Biochemist: The target is inactive TPR repeat-containing thioredoxin TTL3-like isoform X1, from Rhododendron vialii.

Target sequence: MLLYNVKLVIRARSQGKDLFNSGRFSDACTTYGEGLKYVLSNSVLYCNRAVCWSKLELWDESVEDCNRALKIQPNYTKALLRRAVSNAKLEHWAEAVRDYEILGRKLPGDNEVAESLLRAQVALKRLRLEEFHNANSTGELEEVSSLHRSKAAISSPGGCGGQPRTSKSRRHKNRSIFQQSTFTKVASR

Starting minibinder: MKRKILETIKKGKTTLHFIQAYDDDGKPINLIAAFENDKGVIEYNVTSDEDYDFEVLKKLDLFD

Folding the sequences together gives this model.
């Protein structure tokens, strides 16, 4: 009977939220998972569990649950943001850029999304240059440009190899969306 | 956008409908609990809108 199953899902969601707010993230993940046994098409439970996984720094698990949420609801902003952050943590920069581009179009005034996109784009370019350099070191390259991105080989001490010398609190978490996503999530449209 | 009533439960003067919403490809996307009485109908998206969980659960408990 659908009444009983719907009540169980709502209770699991509510209890999971209480556990999450108490900092009991592993327990919250378990509780959300119990609710998913009764309703397979539940984008909110998957997304909430993905956030729990990210609090436990289990980024692969977070991405997988975001994927399940987005399969149910492709324009779910909260899940897109969580997947972008989690893929960035996994250094899956191409995936993170794709999600941040979507988020940038949905939220054009969100400076933290814009800064996260730029950061992911820089990281992706750096990854591609390193891959190009490695391929040229093992293959036949006739490129006239000889300035390969070898971090250690080009830099003088201190400043060049890390690039993080200029990092002054640029650690923009995607908190603006999470802080604002308590009630007005686009998931309900 | 297609909607289909899956189940209807009547209790006194109040009627509860569980309604399945489908996208244009026929894929189920949301489940709705609709509470109908003589004052009108109030609908809750029970799969996607968790902000009303406490209120919805109280109303659902009346149909036990």
């Amino acid at each position: 009977m659908l009444l009983y199953n719907v009540k169980l899902v709502i209770r699991a969601r509510s209890q999971g939220k209480d556990l999450f707010n108490s900092g009991r993230f592993s327990d919250a993940c378990t509780t959300y998972g119990e609710g998913l046994k009764y309703v397979l098409s539940n984008s909110v439970l998957y997304c909430n569990r993905a956030v729990c996984w990210s609090k436990l720094e289990l980024w692969d698990e977070s991405v997988e649950d975001c994927n399940r949420a987005l399969k149910i609801q492709p324009n779910y902003t909260k899940a897109l943001l969580r997947r972008a952050v989690s893929n960035a943590k996994l250094e899956h920069w191409a995936e993170a850029v794709r999600d941040y581009e979507i988020l940038g179009r949905k939220l054009p005034g969100d400076n933290e999304v814009a800064e996260s996109l730029l950061r992911a784009q820089v990281a992706l370019k750096r990854l591609r240059l390193e891959e190009f350099h490695n391929a040229n070191s093992t293959g036949e390259l006739e490129e006239v440009s000889s300035l390969h991105r070898s971090k250690a080989a080009i830099s003088s001490p201190g400043g060049c190899g890390g690039q993080p010398r200029t990092s002054k609190s640029r650690r923009h978490k995607n908190r603006s969306i999470f802080q604002q996503s308590t009630f007005t999530k686009v998931a309900s449209r | 956008m297609k909607r289909k009533i899956l189940e209807t439960i009547k209790k006194g003067k109040t009627t509860l409908h569980f309604i399945q919403a489908y996208d244009d490809d026929g894929k189920p996307i949301n489940l709705i609990a609709a509470f109908e009485n003589d004052k009108g109908v109030i609908e809750y998206n029970v799969t996607s809108d968790e902000d009303y969980d406490f209120e919805v659960l109280k109303k659902l408990d009346l149909f036990d």

Structural biologist: None of these binders has been made or assayed; structures and outcomes alike are computed.

Biochemist: The binder's loop residue Thr47 grazes target Arg13, Val39, Ser41, Asn42 and Val44. Does T47E improve the fit?

Structural biologist: No, predicted binding worsens sharply, and no reliable pose emerges. A longer, charged side chain may not fit here.

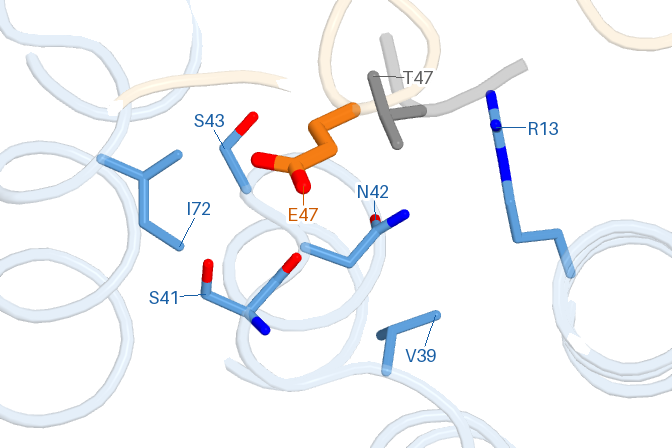
T47E near target Arg13, Ser41 and Asn42, with the old side chain gray, the new orange and target residues blue. Here and below, any dashes link polar atoms that lie close in one sampled model; the text follows the consensus of the predictions, so the two can differ.

Biochemist: Binder Ile29 brushes target Ile72, Ser48 skims target Ser43, Val44, Gln73 and Ser188, and Phe54 has no stable contact. Is I29L/S48G/F54D better, worse or a tie?

Structural biologist: Far better, as modelled, so it becomes the current lead. Leu29 packs against target Ile72 and makes a backbone hydrogen bond to Ser41, while binder Asn30 gains hydrogen bonds to target Ser43 and Gln73. That strand seems better seated, though no single mutation can claim credit.

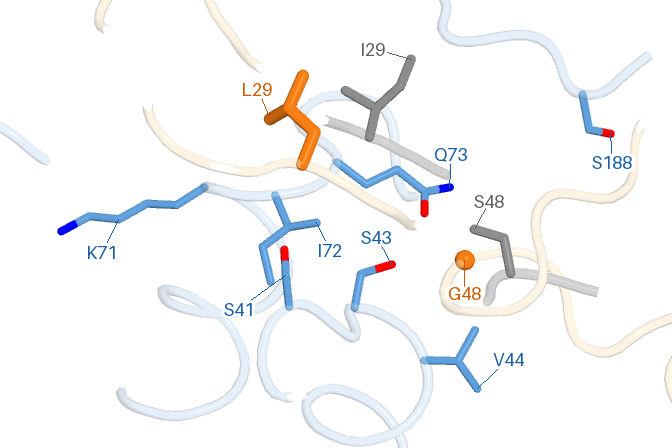
S48G and I29L with target Ser41, Ser43, Ile72 and Gln73.

Biochemist: Helical binder Leu60 rests against target Leu3, Val6 and Lys7. Could L60V weaken the interaction?

Structural biologist: Unlikely; predicted binding stays similar, and the current lead stands. Valine no longer reaches target Val6, but its remaining packing apparently suffices.

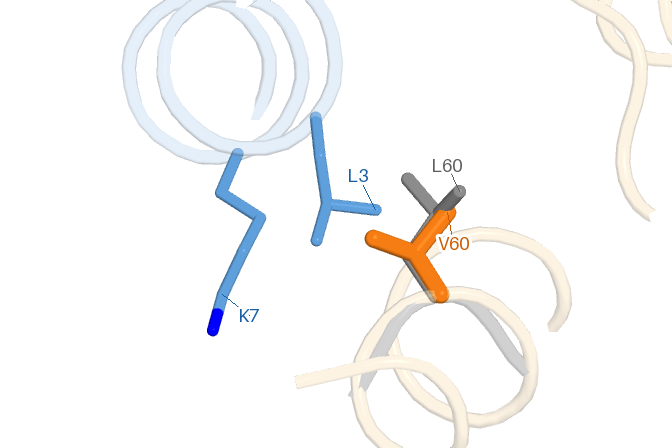
L60V by target Leu3 and Lys7, with the old binder superimposed on the new pose.

Biochemist: Binder Glu7 packs and hydrogen-bonds with target Leu2, while Ile42 has no lasting contact. Loop residue Glu50 forms salt bridges with target Lys17 and Lys78, hydrogen-bonds to Asn48, and lies against Arg13 and Val44. Would E7K/I42V/E50M strengthen binding?

Structural biologist: No, it is predicted to weaken greatly. Met50 packs against target Ile10 and Arg13 but cannot form salt bridges, and binder Lys7 loses the hydrogen bond. Either loss could contribute.

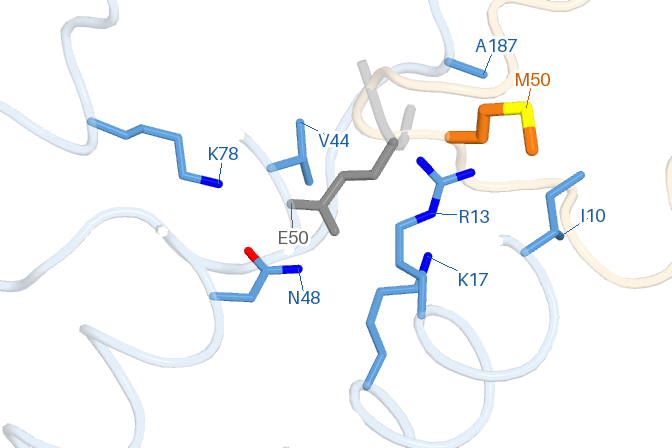
E50M among target Ile10, Arg13, Lys17 and Lys78.

Biochemist: Is E50P alone, replacing that bridging glutamate, better, worse or the same as the current lead?

Structural biologist: Much worse, by prediction. Proline still packs against target Arg13 and Val44 but loses the salt bridges and hydrogen bond, suggesting this positive patch needs a carboxylate.

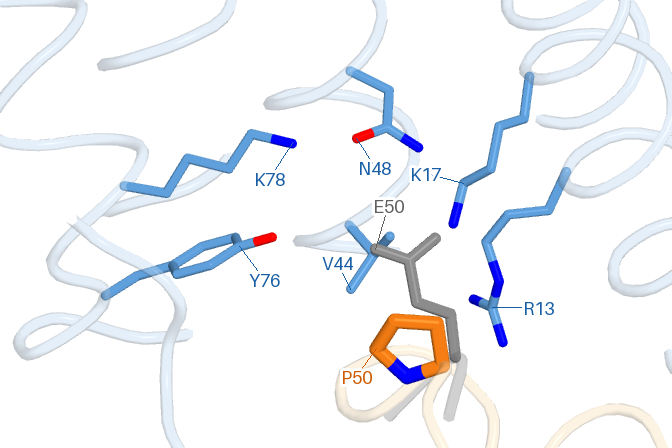
E50P with target Arg13, Lys17, Val44 and Lys78.

Biochemist: Does L60M improve on leucine's fit against target Leu3, Val6 and Lys7?

Structural biologist: No, computed binding is essentially unchanged, so leucine stays. Methionine keeps the same partners, and the site seems to accept various aliphatic shapes.

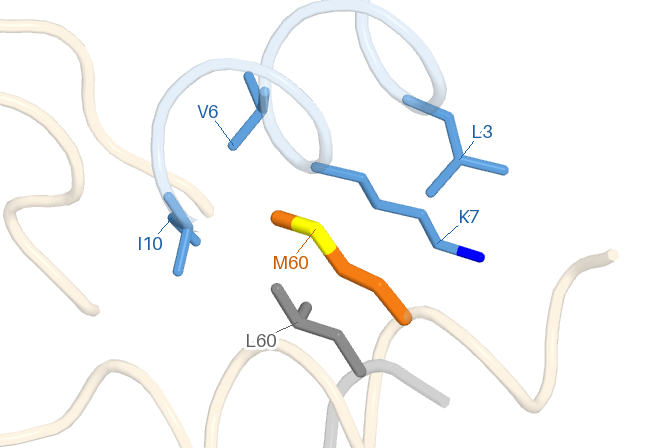
L60M beside target Leu3, Val6 and Lys7.

Biochemist: In the current lead, the binder's loop residue Lys27 has no persistent target contact. How would you label K27G?

Structural biologist: Better in the prediction, making it the current lead. Glycine adds no contact, and binder Asp61 loses its salt bridge to target Arg11, so contacts don't explain the gain.

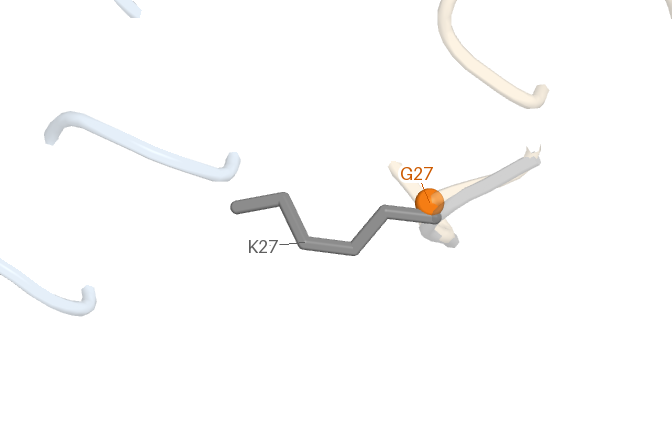
K27G, with the old binder superimposed on the new pose and no target residue close enough to draw.

Biochemist: Binder Glu43 grazes target Val186 and Arg189, Asn45 has no stable partner, and Tyr52 leans on target Phe183. Could E43R/N45S/Y52L weaken binding?

Structural biologist: Yes, the model says it likely does. None of the new residues holds a contact. Lost aromatic packing may matter, as may the added positive charge.

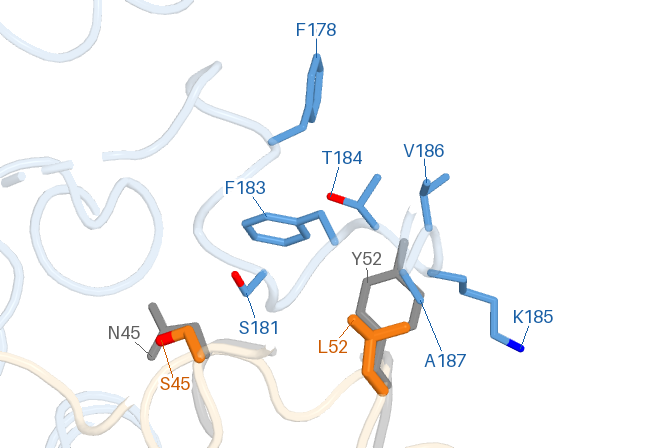
Y52L and N45S near target Phe183 and Val186.

Biochemist: On the binder's strands, Arg3 sits near the like-charged target Arg189, Asn30 hydrogen-bonds to target Ser43 and Gln73, and Leu31 packs against target Val39. Would R3Y/N30E/L31V bind more strongly?

Structural biologist: No, predicted binding falls steeply. The pose shifts, with Tyr3 meeting target Ile177. Glu30 keeps hydrogen bonds to target Ser43 and Gln73 but loses the one to Ser43's backbone, and Val31 leaves target Val39. Loosening this strand probably outweighs any relief from repulsion.

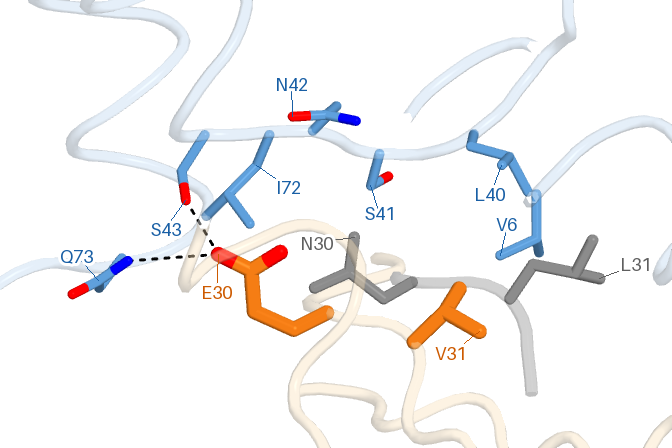
N30E and L31V with target Leu40, Ser43, Ile72 and Gln73.

Biochemist: Binder Thr47 now hydrogen-bonds to the backbone of target Ser41, Ser43 and Val44, Leu57 packs against target Lys7 and Arg11, and Arg3 neighbors target Arg189. How does R3M/T47V/L57R compare with the current lead?

Structural biologist: It is predicted to be worse. The binder shifts: Met3 meets target Phe178, Val47 moves to target Val6 and Val9, and Arg57 only skims target Ile10. Valine lacks threonine's hydroxyl, and arginine may be repelled by the basic helix, but their effects aren't separable.

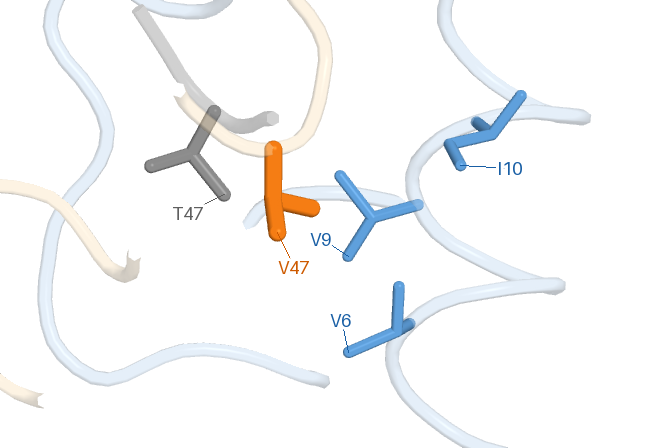
T47V by target Val6, Val9 and Ile10, with the old binder superimposed on the new pose.

Biochemist: Binder Val41 brushes target Ala187, Asp49 hydrogen-bonds to target Ser181, and Asp64 forms a salt bridge with target Lys7. Does V41I/D49M/D64N improve complementarity?

Structural biologist: No, modelled binding worsens. Ile41 finds no partner, Met49 makes a backbone hydrogen bond to target Arg13 instead, and Asn64 only hydrogen-bonds to target Lys7. Removing acids plausibly hurts against this basic surface.

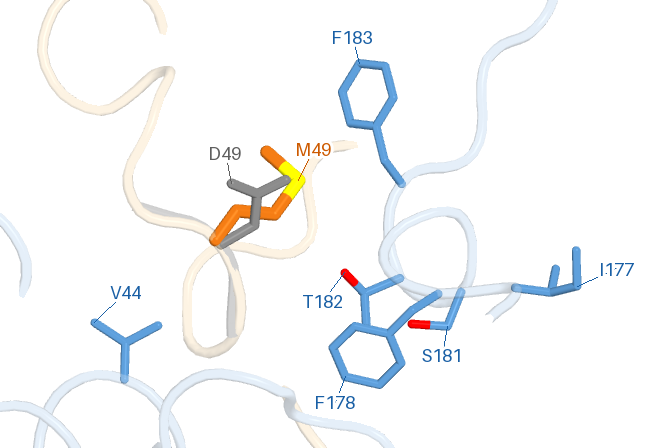
D49M near target Ser181 and Phe183.

Biochemist: The backbone of binder Pro28 hydrogen-bonds to target Ser41. Is P28T better, worse or a tie?

Structural biologist: Worse, as computed. Threonine adds a hydrogen bond to target Ser41, yet binder Leu31 loses its packing on target Val39. Proline's rigidity may help position the adjoining strand.

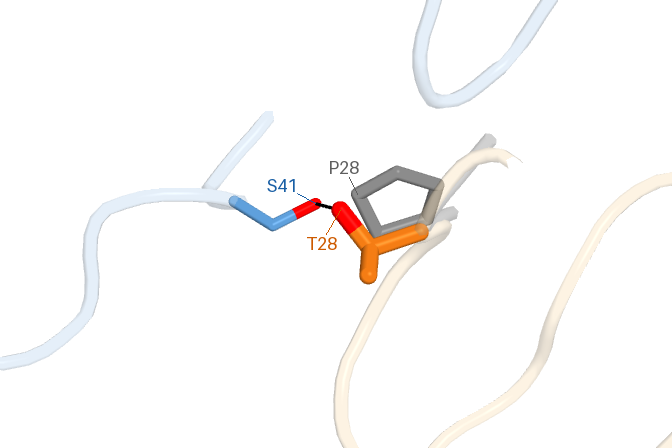
P28T beside target Ser41.

Biochemist: Could E50F, replacing the glutamate between target Lys17 and Lys78, weaken the interaction?

Structural biologist: Yes, severely, according to the prediction. The pose shifts, leaving Phe50 just a backbone hydrogen bond to target Arg13. As with proline, the missing carboxylate is the likely cause.

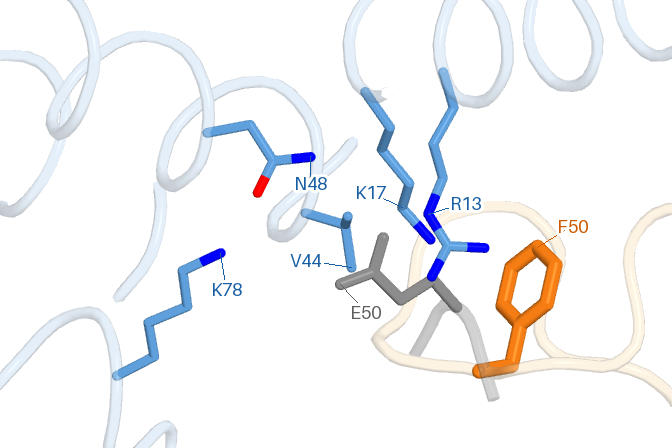
E50F with target Arg13, Lys17, Asn48 and Lys78.

Biochemist: Binder Arg3 lies near target Arg189, Val41 grazes target Ala187, and Leu60 covers target Leu3, Val6 and Lys7. Would R3W/V41W/L60E strengthen binding?

Structural biologist: No, it is expected to weaken drastically, with no dependable pose. A charge on that hydrophobic patch could be responsible, as could the bulky tryptophans.

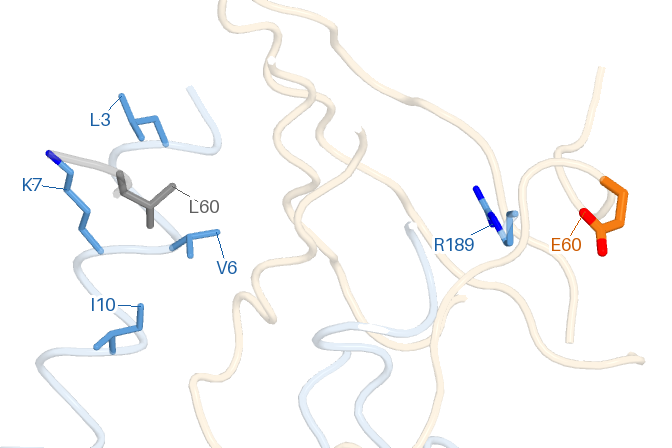
L60E near target Leu3, Val6 and Lys7, with the variant superimposed on the earlier design's pose.

Biochemist: The binder's strand residue Phe18 nestles against target Leu2, Leu3 and Val6. Is F18W better, worse or the same?

Structural biologist: About the same in the model, so phenylalanine stays. Tryptophan keeps those partners, but binder Ile9 loses target Leu3; the larger ring seems merely tolerated.

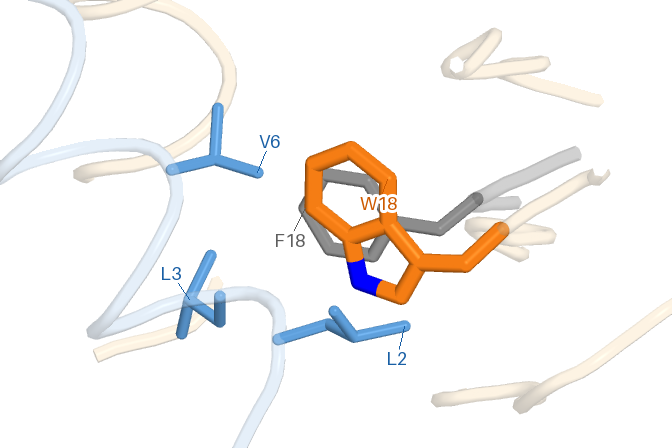
F18W against target Leu2, Leu3 and Val6.

Biochemist: Binder Glu43 skims target Val186 and Arg189, Glu55 has no stable contact, and Asp64 pairs with target Lys7. Does E43D/E55F/D64H improve the fit?

Structural biologist: No, predicted binding declines. Asp43 packs against target Lys185, Phe55 finds no partner, and His64 loses the salt bridge. That echoes the variant containing D64N, though neither isolates the mutation.

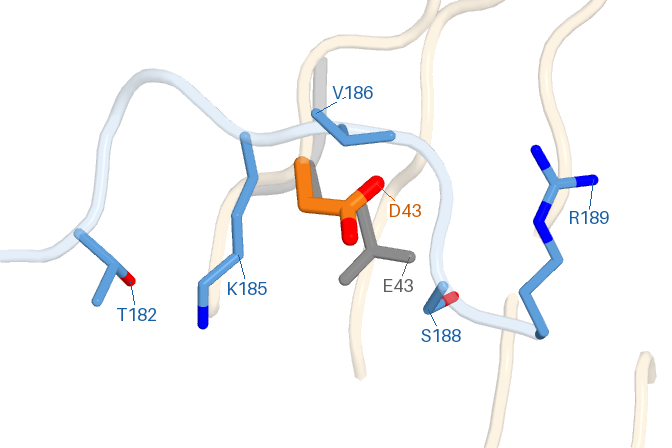
E43D with target Lys185, Val186 and Arg189.

Biochemist: Binder Leu16 grazes target Leu3, Glu50 bridges target Lys17 and Lys78, and Tyr52 rests on target Phe183. What label does L16M/E50Y/Y52V get?

Structural biologist: Far worse, by prediction. The pose moves, Met16 still only brushes target Leu3, and Tyr50 and Val52 hold no contacts. Binder Asp51 picks up target Lys17, apparently without making up for Glu50.

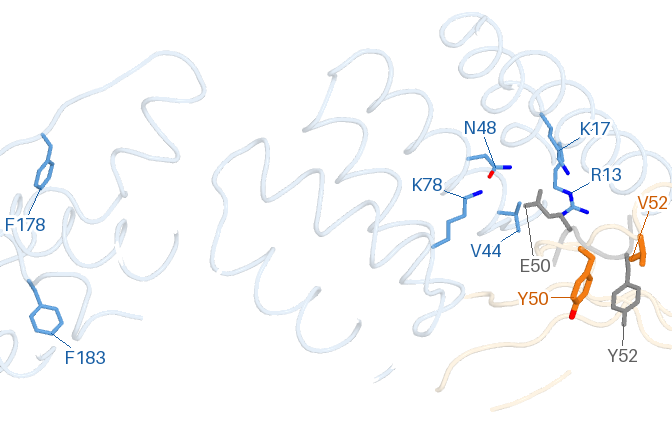
E50Y and Y52V with target Lys17, Lys78 and Phe183.

Biochemist: Which design is best overall?

Structural biologist: The one carrying K27G/I29L/S48G/F54D, with a confidently modelled interface and far better predicted binding than the start: MKRKILETIKKGKTTLHFIQAYDDDGGPLNLIAAFENDKGVIEYNVTGDEDYDDEVLKKLDLFD

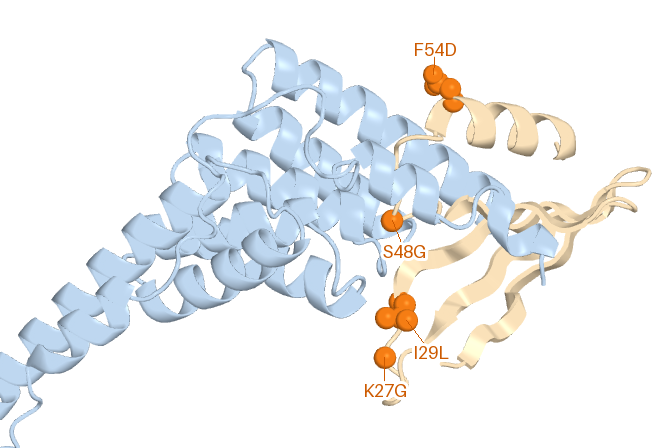
The final complex, target pale blue and binder pale orange, with side chains that differ from the start as orange spheres.

Biochemist: What does this target want from a binder?

Structural biologist: The predictions favor acids facing its basic residues: most clearly binder Glu50 at target Lys17 and Lys78, with Asp53 at target Arg13, and Asp61 and Asp64 at target Lys7. Its hydrophobic patch of Leu2, Leu3 and Val6 takes an aromatic residue at binder position 18 and an aliphatic one at 60.

They also favor binder Pro28, Leu29, Asn30 and a small, hydroxyl-bearing Thr47 hydrogen-bonding around target Ser41 and Ser43, with glycine at binder position 27. Avoid replacing the binder's Glu50 or Pro28 or putting glutamate at 47, and be wary of losing its Asp64 or Tyr52, although those were only changed in combination.